# Nanobody mutations against a pyrophosphokinase

The surface this nanobody covers is mostly loop, with a few strand and helix residues mixed in, and it offers hydrophobic patches alongside charges of both signs. It belongs to 2-amino-4-hydroxy-6-hydroxymethyldihydropteridine pyrophosphokinase, a folate biosynthesis enzyme, here from Alphaproteobacteria. Every structure and binding change below comes from a computational model evaluating predicted interfaces, with nothing measured.

Target sequence: MKYLFSLGSNLFDRISYLSQAVNKLAFLKELKISSVYETKALLLEGYNPEWDKDFLNLCLSGFSDLDPFRMLGVCKQIEADLGRDLATPRWSPRVIDIDILLADNYIINDNKINIPHPGMLEREFVLVPACEIEANLIHPITNKPLHYALKKLHLNQISKVKKTKLELING

Starting nanobody: QVQLVESGGGLVQPGRSLRLSCAASGYPLRFFDVAWYRQAPGKQRELVASIFKDGGTGYADSVKGRFTISRDNGKNTVYLQMNSLKPEDTAVYYCNVVRGHYWGQGTQVTVSS

A model of the two together, with the target as the first chain:
């Protein structure tokens, strides 16, 4: 089964958290990893810059025999493991966000998981990296390639997504 | 199509409470991180509270202990319970999905003696 994922981080050492999450997904066969992209956060006046950094995002694809609910469990475990060492009594920061965007042509509408991800067609920080690696994948609801959805976004949204020179850290 | 509508604002005395609502149609908010923001006159919009799709929450220091963000997935609605209101809480309050591009009209909260 072919999976497409979106990974994001906006707290602390963002590239380190993305790298660790990608390494924990390295069991996927025929792994494709996009460049790392950056978008501006909606900044607060007087905010703490350590917990309100600009977002880094990438997309990742690969094959697995895990069904989507078991794959969701893998994603949730990775998020929990990476966040556990940073948890404090005051709040539990989420340092990594992993979304399942697509799982072959499956359409799943469940309380725990929606596939395709309901926001993916409107999110420039998802579609830009997704189209770098999987532009020709068919969205099972629209029956169109992902690049078609990217072309429908406003240019001012797309211009906010900046490809970085950041490299993932082998771990 | 996402349509987020804020409601529940008003004029209240210091020390009183209000509950704001952020209702959506056509979009299952349970799969998104949602946040409340506010903008006071002459100030930039600021983050007040967030609720993550996994149920975790975050608060600005200025509201921590007084405000509570919550979610009702059955009603596709996010709430902001605002207790012990102060004049400094006077602002237009907005909700949005995190990194969302569309903003509603907001709901005015005025705290005045």
């Amino acid at each position: 089964m072919k999976y497409l994922f979106s990974l994001g981080s906006n707290l602390f050492d963002r590239i380190s958290y993305l790298s660790q999450a990608v390494n924990k997904l390295a069991f996927l066969k025929e792994l494709k990893i996009s460049s790392v992209y950056e978008t501006k956060a909606l900044l607060l006046e007087g905010y703490n810059p350590e917990w309100d950094k600009d977002f880094l995002n990438l997309c990742l694809s690969g094959f697995s025999d895990l069904d989507p609910f078991r794959m969701l469990g893998v994603c949730k475990q990775i998020e929990a493991d990476l966040g556990r060492d940073l948890a404090t009594p005051r709040w539990s920061p989420r340092v990594i966000d992993i979304d399942i965007l697509l799982a072959d042509n499956y359409i799943i509408n469940d309380n725990k998981i929606n596939i395709p991800h309901p926001g993916m067609l409107e999110r420039e920080f998802v579609l830009v990296p997704a189209c770098e690696i999987e532009a020709n994948l068919i969205h099972p609801i629209t029956n169109k390639p992902l690049h078609y959805a990217l072309k429908k976004l406003h240019l001012n949204q797309i211009s906010k997504v900046k490809k970085t020179k950041l490299e993932l850290i082998n771990g | 199509q996402v349509q987020l509508v804020e409601s529940g604002g008003g004029l209240v005395q210091p020390g009183r409470s209000l509950r704001l609502s952020c209702a959506a149609s056509g979009y299952p908010l349970r799969f998104f991180d949602v946040a409340w923001y506010r903008q006071a006159p002459g100030k930039q919009r600021e983050l007040v509270a967030s609720i993550f799709k996994d149920g975790g929450t975050g608060y600005a220091d200025s509201v921590k202990g007084r405000f509570t963000i919550s979610r009702d997935n059955g009603k596709n609605t996010v709430y902001l319970q605002m207790n012990s209101l102060k004049p400094e809480d006077t602002a237009v309050y907005y909700c949005n999905v995190v990194r969302g591009h569309y903003w509603g009209q907001g709901t005015q909260v005025t705290v005045s003696s």

Numbering runs sequentially along each chain, without an antibody numbering scheme. Each step mutates the best design so far, which I call the parent sequence.

## Step 1: R99G

R99G yields a binder predicted to grip the target far less firmly than the parent sequence. In CDR3, R99 hydrogen bonds to target T39 and N57 while lying against target F55 and F125. Arginine suits such a mixed site, with a long aliphatic stem and a polar tip. Glycine offers neither, and the model cannot place the mutant reliably. R99 stays.

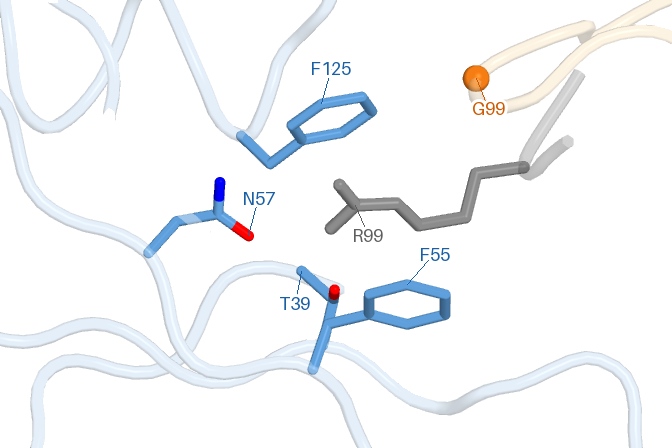
R99G laid onto the parent's pose near target T39, F55, N57 and F125, with the old side chain gray, the new one orange and target residues blue. Only one of the repeated predictions is pictured each time, with dashes for its possible hydrogen bonds; only those that persist from model to model count as bonds in the text.

## Step 2: F32P

In this binder, F32P sharply reduces predicted binding. The CDR1 ring of F32 rests on target H117, P118, G119 and R123. Proline removes that broad face and restricts the backbone, either of which could explain why no dependable pose emerges. The mutation is dropped.

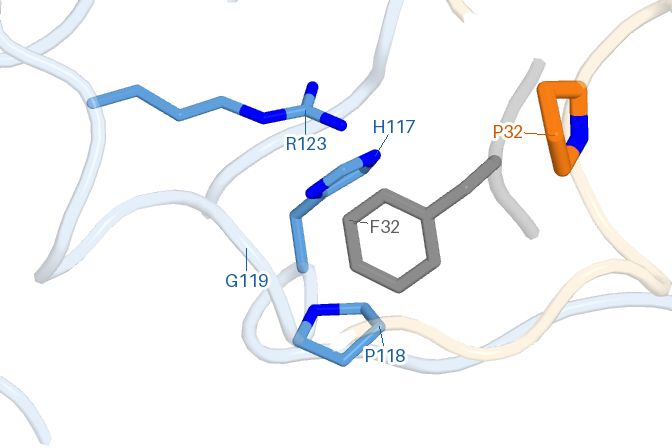
F32P with target H117, P118, G119 and R123.

## Step 3: K53F

Swap in K53F and the nanobody ends up a much weaker binder in the model. K53, in CDR2, forms salt bridges with target D97 and D99, despite sitting near the positive target R94. The mutant's placement is uncertain, but the likely problem is that phenylalanine leaves both carboxylates without their partner. Lysine remains.

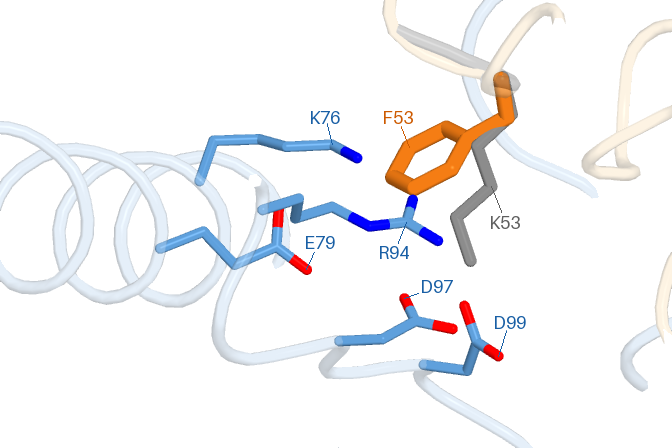
K53F laid onto the parent's pose near target K76, E79, R94, D97 and D99.

## Step 4: G56Q and Y102N

Given G56Q and Y102N, the model expects improved binding. Neither original residue makes a steady contact. Now Q56 in CDR2 hydrogen bonds to target W91 and the backbone of target S92, while N102 in CDR3 hydrogen bonds to target E122. Amides both donate and accept hydrogen bonds, which suits these polar partners.

The pose also shifts, and binder E46 loses contact with target L44. Since the mutations arrive together, neither can take the credit alone. Both enter the parent sequence.

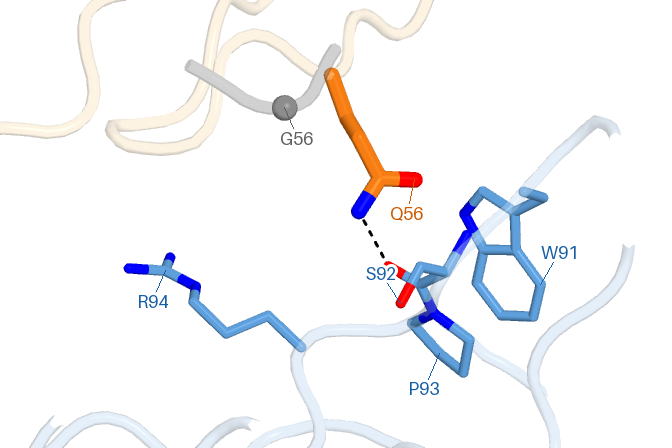
G56Q with target W91, S92, P93 and R94.

## Step 5: P28G

P28G gives a binder expected to hold the target less firmly than its parent. P28 in CDR1 sits against target P118, and glycine gives up that contact. Binder Y27 settles onto P118 and the backbone of binder Q1 hydrogen bonds to target E122, but these gains apparently fall short. Proline probably supplies both a nonpolar contact and a stiffer loop, and it is retained.

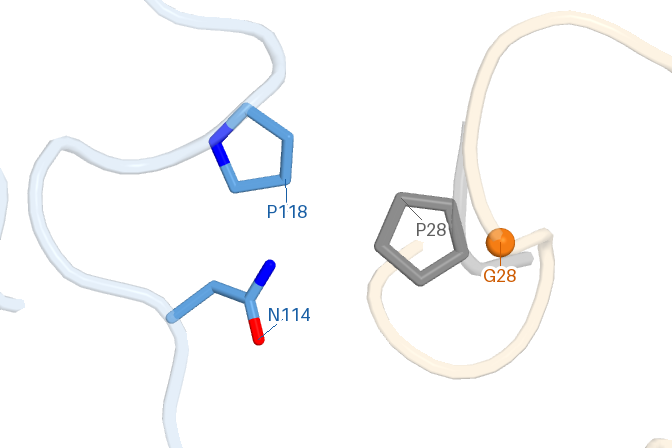
P28G with target N114 and P118.

## Step 6: Y27W

Here, Y27W boosts predicted binding. The CDR1 tyrosine only grazes target P118, G119 and E122. Tryptophan lies against all three and hydrogen bonds to the P118 backbone, while the backbone of binder Q1 gains a hydrogen bond to E122. The larger indole, with its own hydrogen bond donor, seems to fit this stretch better. W27 is carried forward.

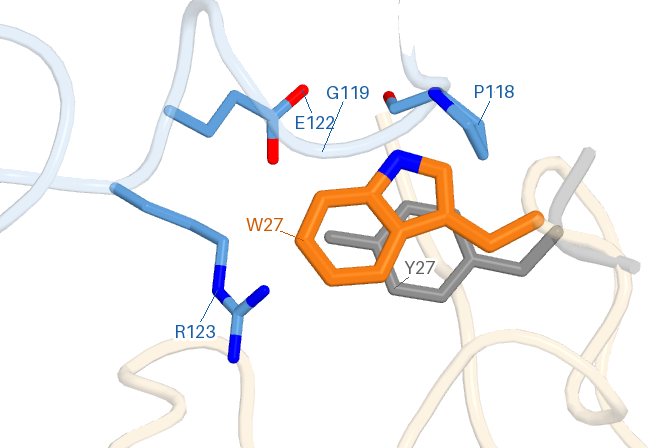
Y27W with target P118, G119, E122 and R123.

## Step 7: V34I

Put in V34I and the modelled result is a weaker binder. Neither residue at this CDR1 position touches the target steadily, yet binder Y37 loses its contact with target L42. The extra bulk may disturb the nanobody's own packing, though the contacts do not establish a cause. Valine stays.

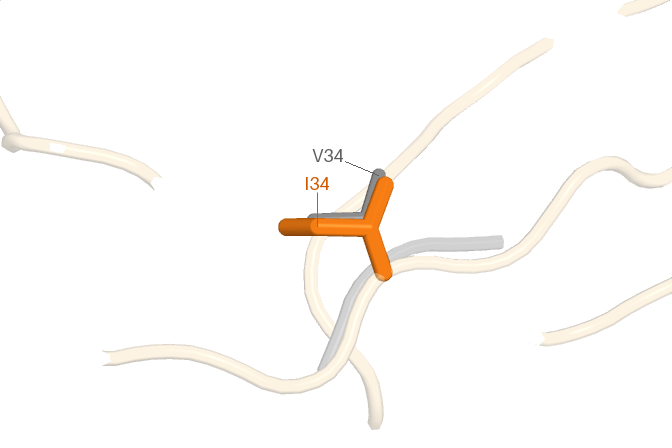
V34I, with no target residue close enough to draw.

## Step 8: F52S

With F52S, the model anticipates better binding. This CDR2 position only brushes target R94, before and after. The gains lie elsewhere: binder F31 reaches target N111, and framework S62 hydrogen bonds to target E45 through both backbone and side chain. Removing a bulky, underused ring may let the nanobody settle differently. S52 joins the parent sequence.

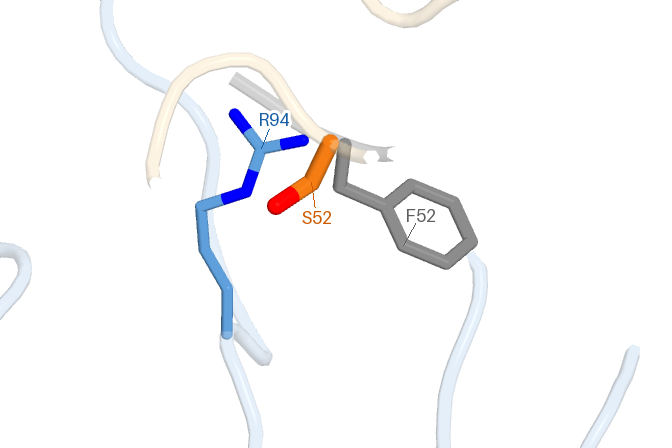
F52S with target R94.

## Step 9: W27K and R30Y

W27K with R30Y yields a binder whose predicted grip is far weaker than the parent's. K27 keeps the hydrogen bond and contact with target P118 and adds a salt bridge to target E122, but covers less of that stretch. R30, also in CDR1, hydrogen bonds to the backbones of target D110 and N111, whereas tyrosine merely skims N111.

Binder P28 loses target P118, and binder F31 loses target N111 and K112. Binder D33 and D54 also approach like charges, target D97 and E79 respectively. The blame cannot be divided, but the new salt bridge does not rescue the pair, and both mutations are discarded.

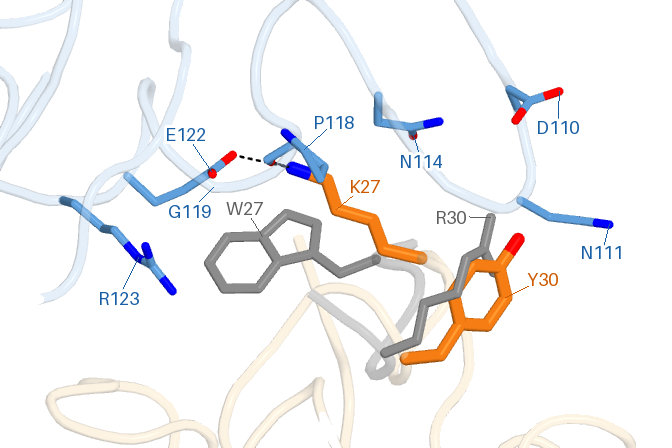
W27K and R30Y with target D110, N111, N114, P118, G119, E122 and R123.

## Step 10: F31V

In this design, F31V greatly reduces computed binding. F31 in CDR1 spans target N111, K112, I113, N114 and P118, while valine reaches only P118. The pose shifts, and binder Y37 and L47 lose contacts with the target's L42 to L44 stretch.

Binder R30 gains a hydrogen bond to target N114 and binder D54 a salt bridge to target K76, but binder D33 moves near the negative target D97. Valine looks too small to hold this patch, so F31 remains.

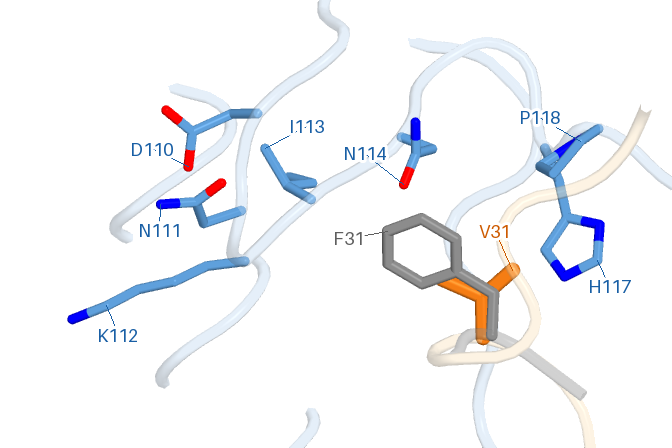
F31V with target D110, N111, K112, I113, N114, H117 and P118.

## Step 11: H101L

Swap in H101L and the prediction is a weaker binder. H101 in CDR3 touches and hydrogen bonds to target E124 and Q157. Leucine keeps only a nonpolar contact with Q157.

Elsewhere, binder W27 gains contacts with target E122 and R123, binder L47 trades target L42 and L43 for W91, and binder Q56 loses its bond to target S92. The site appears to want a polar partner, and histidine is kept.

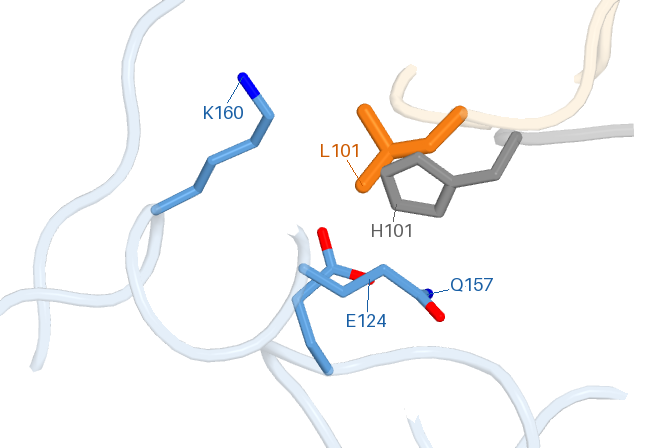
H101L with target E124, Q157 and K160.

## Step 12: D33I

Given D33I, the model expects severely diminished binding. D33 in CDR1 forms a salt bridge with target R94, while isoleucine makes no steady contact. Binder F31 also loses target N111, and binder L47 loses target L42 and L43. The charge pair probably helps position the wider interface, so D33 stays.

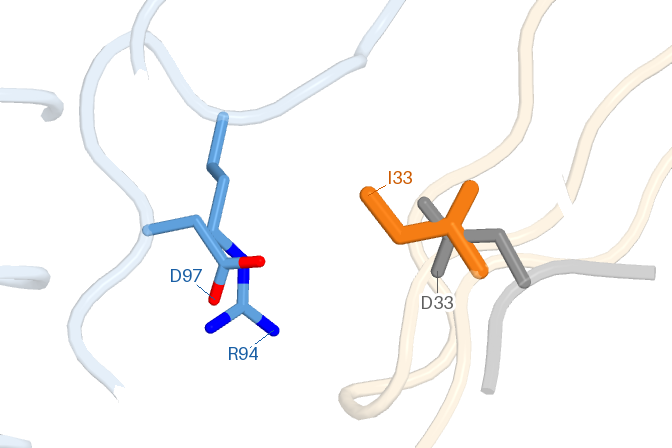
D33I with target R94 and D97.

## Step 13: R30L and R99W

R30L plus R99W produces a binder predicted to hold on much less firmly than the parent sequence, with no trustworthy pose. Leucine's side chain cannot make R30's hydrogen bonds to the target D110 and N111 backbones. Tryptophan could in principle stack on target F55 and F125, but is unlikely to reproduce R99's bonds to target T39 and N57. Either change could be responsible, and neither is kept.

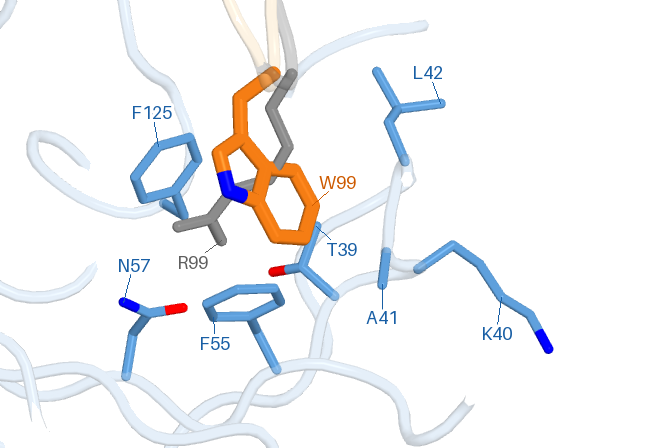
R99W with target T39, K40, A41, L42, F55, N57 and F125.

## Step 14: P28V

In this binder, P28V cuts predicted binding steeply. Like glycine earlier, valine fails to keep the contact with target P118. The pose shifts, binder W27 loses its hold on P118, and binder Q1 loses its hydrogen bond to target E122.

W27 instead hydrogen bonds to E122, and binder D54 pairs with target K76 while nearing the negative target E79. Both replacements suggest that proline's ring shapes CDR1 in a way a merely small or hydrophobic residue cannot. P28 remains.

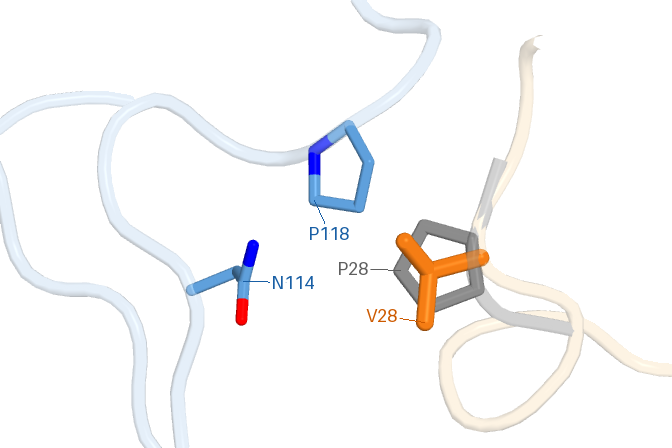
P28V with target N114 and P118.

## Step 15: S52Q

Introduce S52Q and the modelled nanobody binds about as well as its parent. Glutamine, like serine, makes only glancing contact with target R94. Binder Q56 gains contact with target S92, while binder R30 loses its bond to the target D110 backbone. The position seems to accept either polar residue. With no clear gain, serine stays.

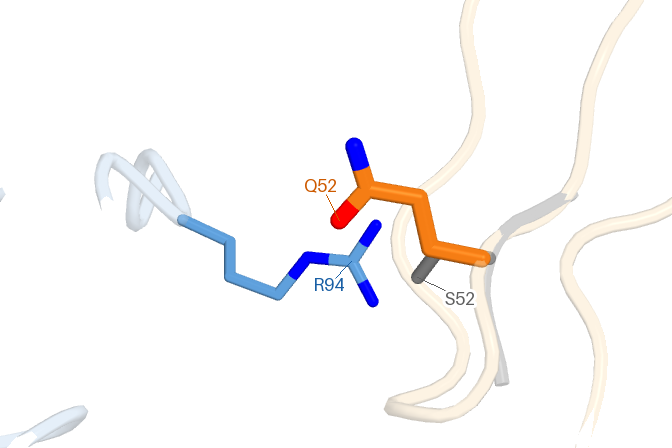
S52Q with target R94.

## Step 16: F32R and G58P

Given F32R and G58P, the model expects much poorer binding. R32 gives up the phenylalanine's contacts with target H117, P118 and G119, and sits against target R123, a like charge. In CDR2, P58 rests on target L44 and Y47, where glycine only grazed L44.

Binder W27 loses its hydrogen bond to target P118, binder F31 loses target N111, and binder N102 loses target E122. Repulsion at position 32 is plausible, but proline's effect is not isolated. Both mutations are dropped.

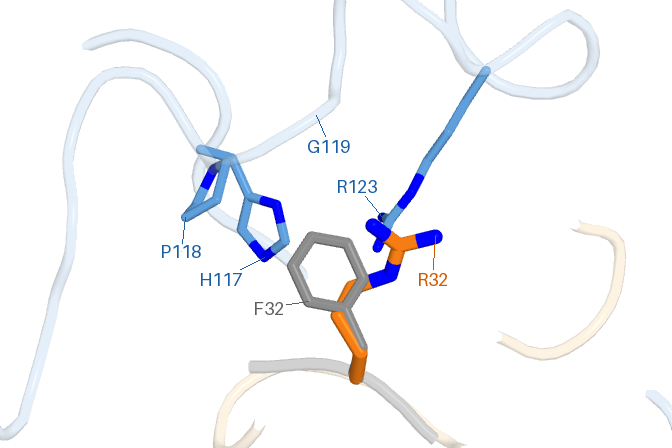
F32R with target H117, P118, G119 and R123.

## The resulting design

The best design comes from step 8 and carries Y27W, F52S, G56Q and Y102N. It is predicted to bind far better than the starting nanobody, and the model is confident in its interface.

Final sequence: QVQLVESGGGLVQPGRSLRLSCAASGWPLRFFDVAWYRQAPGKQRELVASISKDGQTGYADSVKGRFTISRDNGKNTVYLQMNSLKPEDTAVYYCNVVRGHNWGQGTQVTVSS

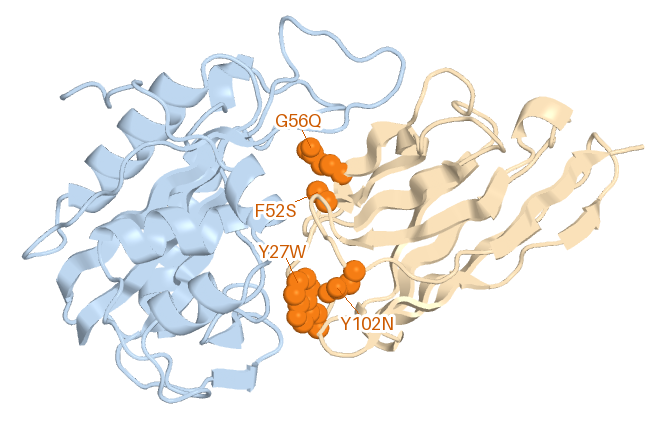
The final complex, with the target pale blue, the binder pale orange and side chains that differ from the start as orange spheres.

## What this target wants

The predictions favor a CDR1 rich in rings around target P118: tryptophan at binder position 27, proline at 28, and phenylalanines at 31 and 32. They also favor matched charges, with binder D33 facing target R94 and binder K53 facing target D97 and D99. In CDR3, they prefer arginine at 99 for its mixed aromatic and polar site, and histidine at 101 for target E124 and Q157.

Binder R30 and the amides at 56 and 102 add hydrogen bonds, although these positions were only mutated in pairs. Position 52 does well with serine or glutamine. Framework Y37, L47 and S62 meet the target's L42 to E45 loop, and several designs predicted to be weaker lose contacts there.

On these predictions, avoid shrinking the CDR1 aromatics, replacing P28, enlarging V34, or trading salt bridges and hydrogen bonds for hydrophobic side chains. Be wary, too, of a positive charge beside target R123.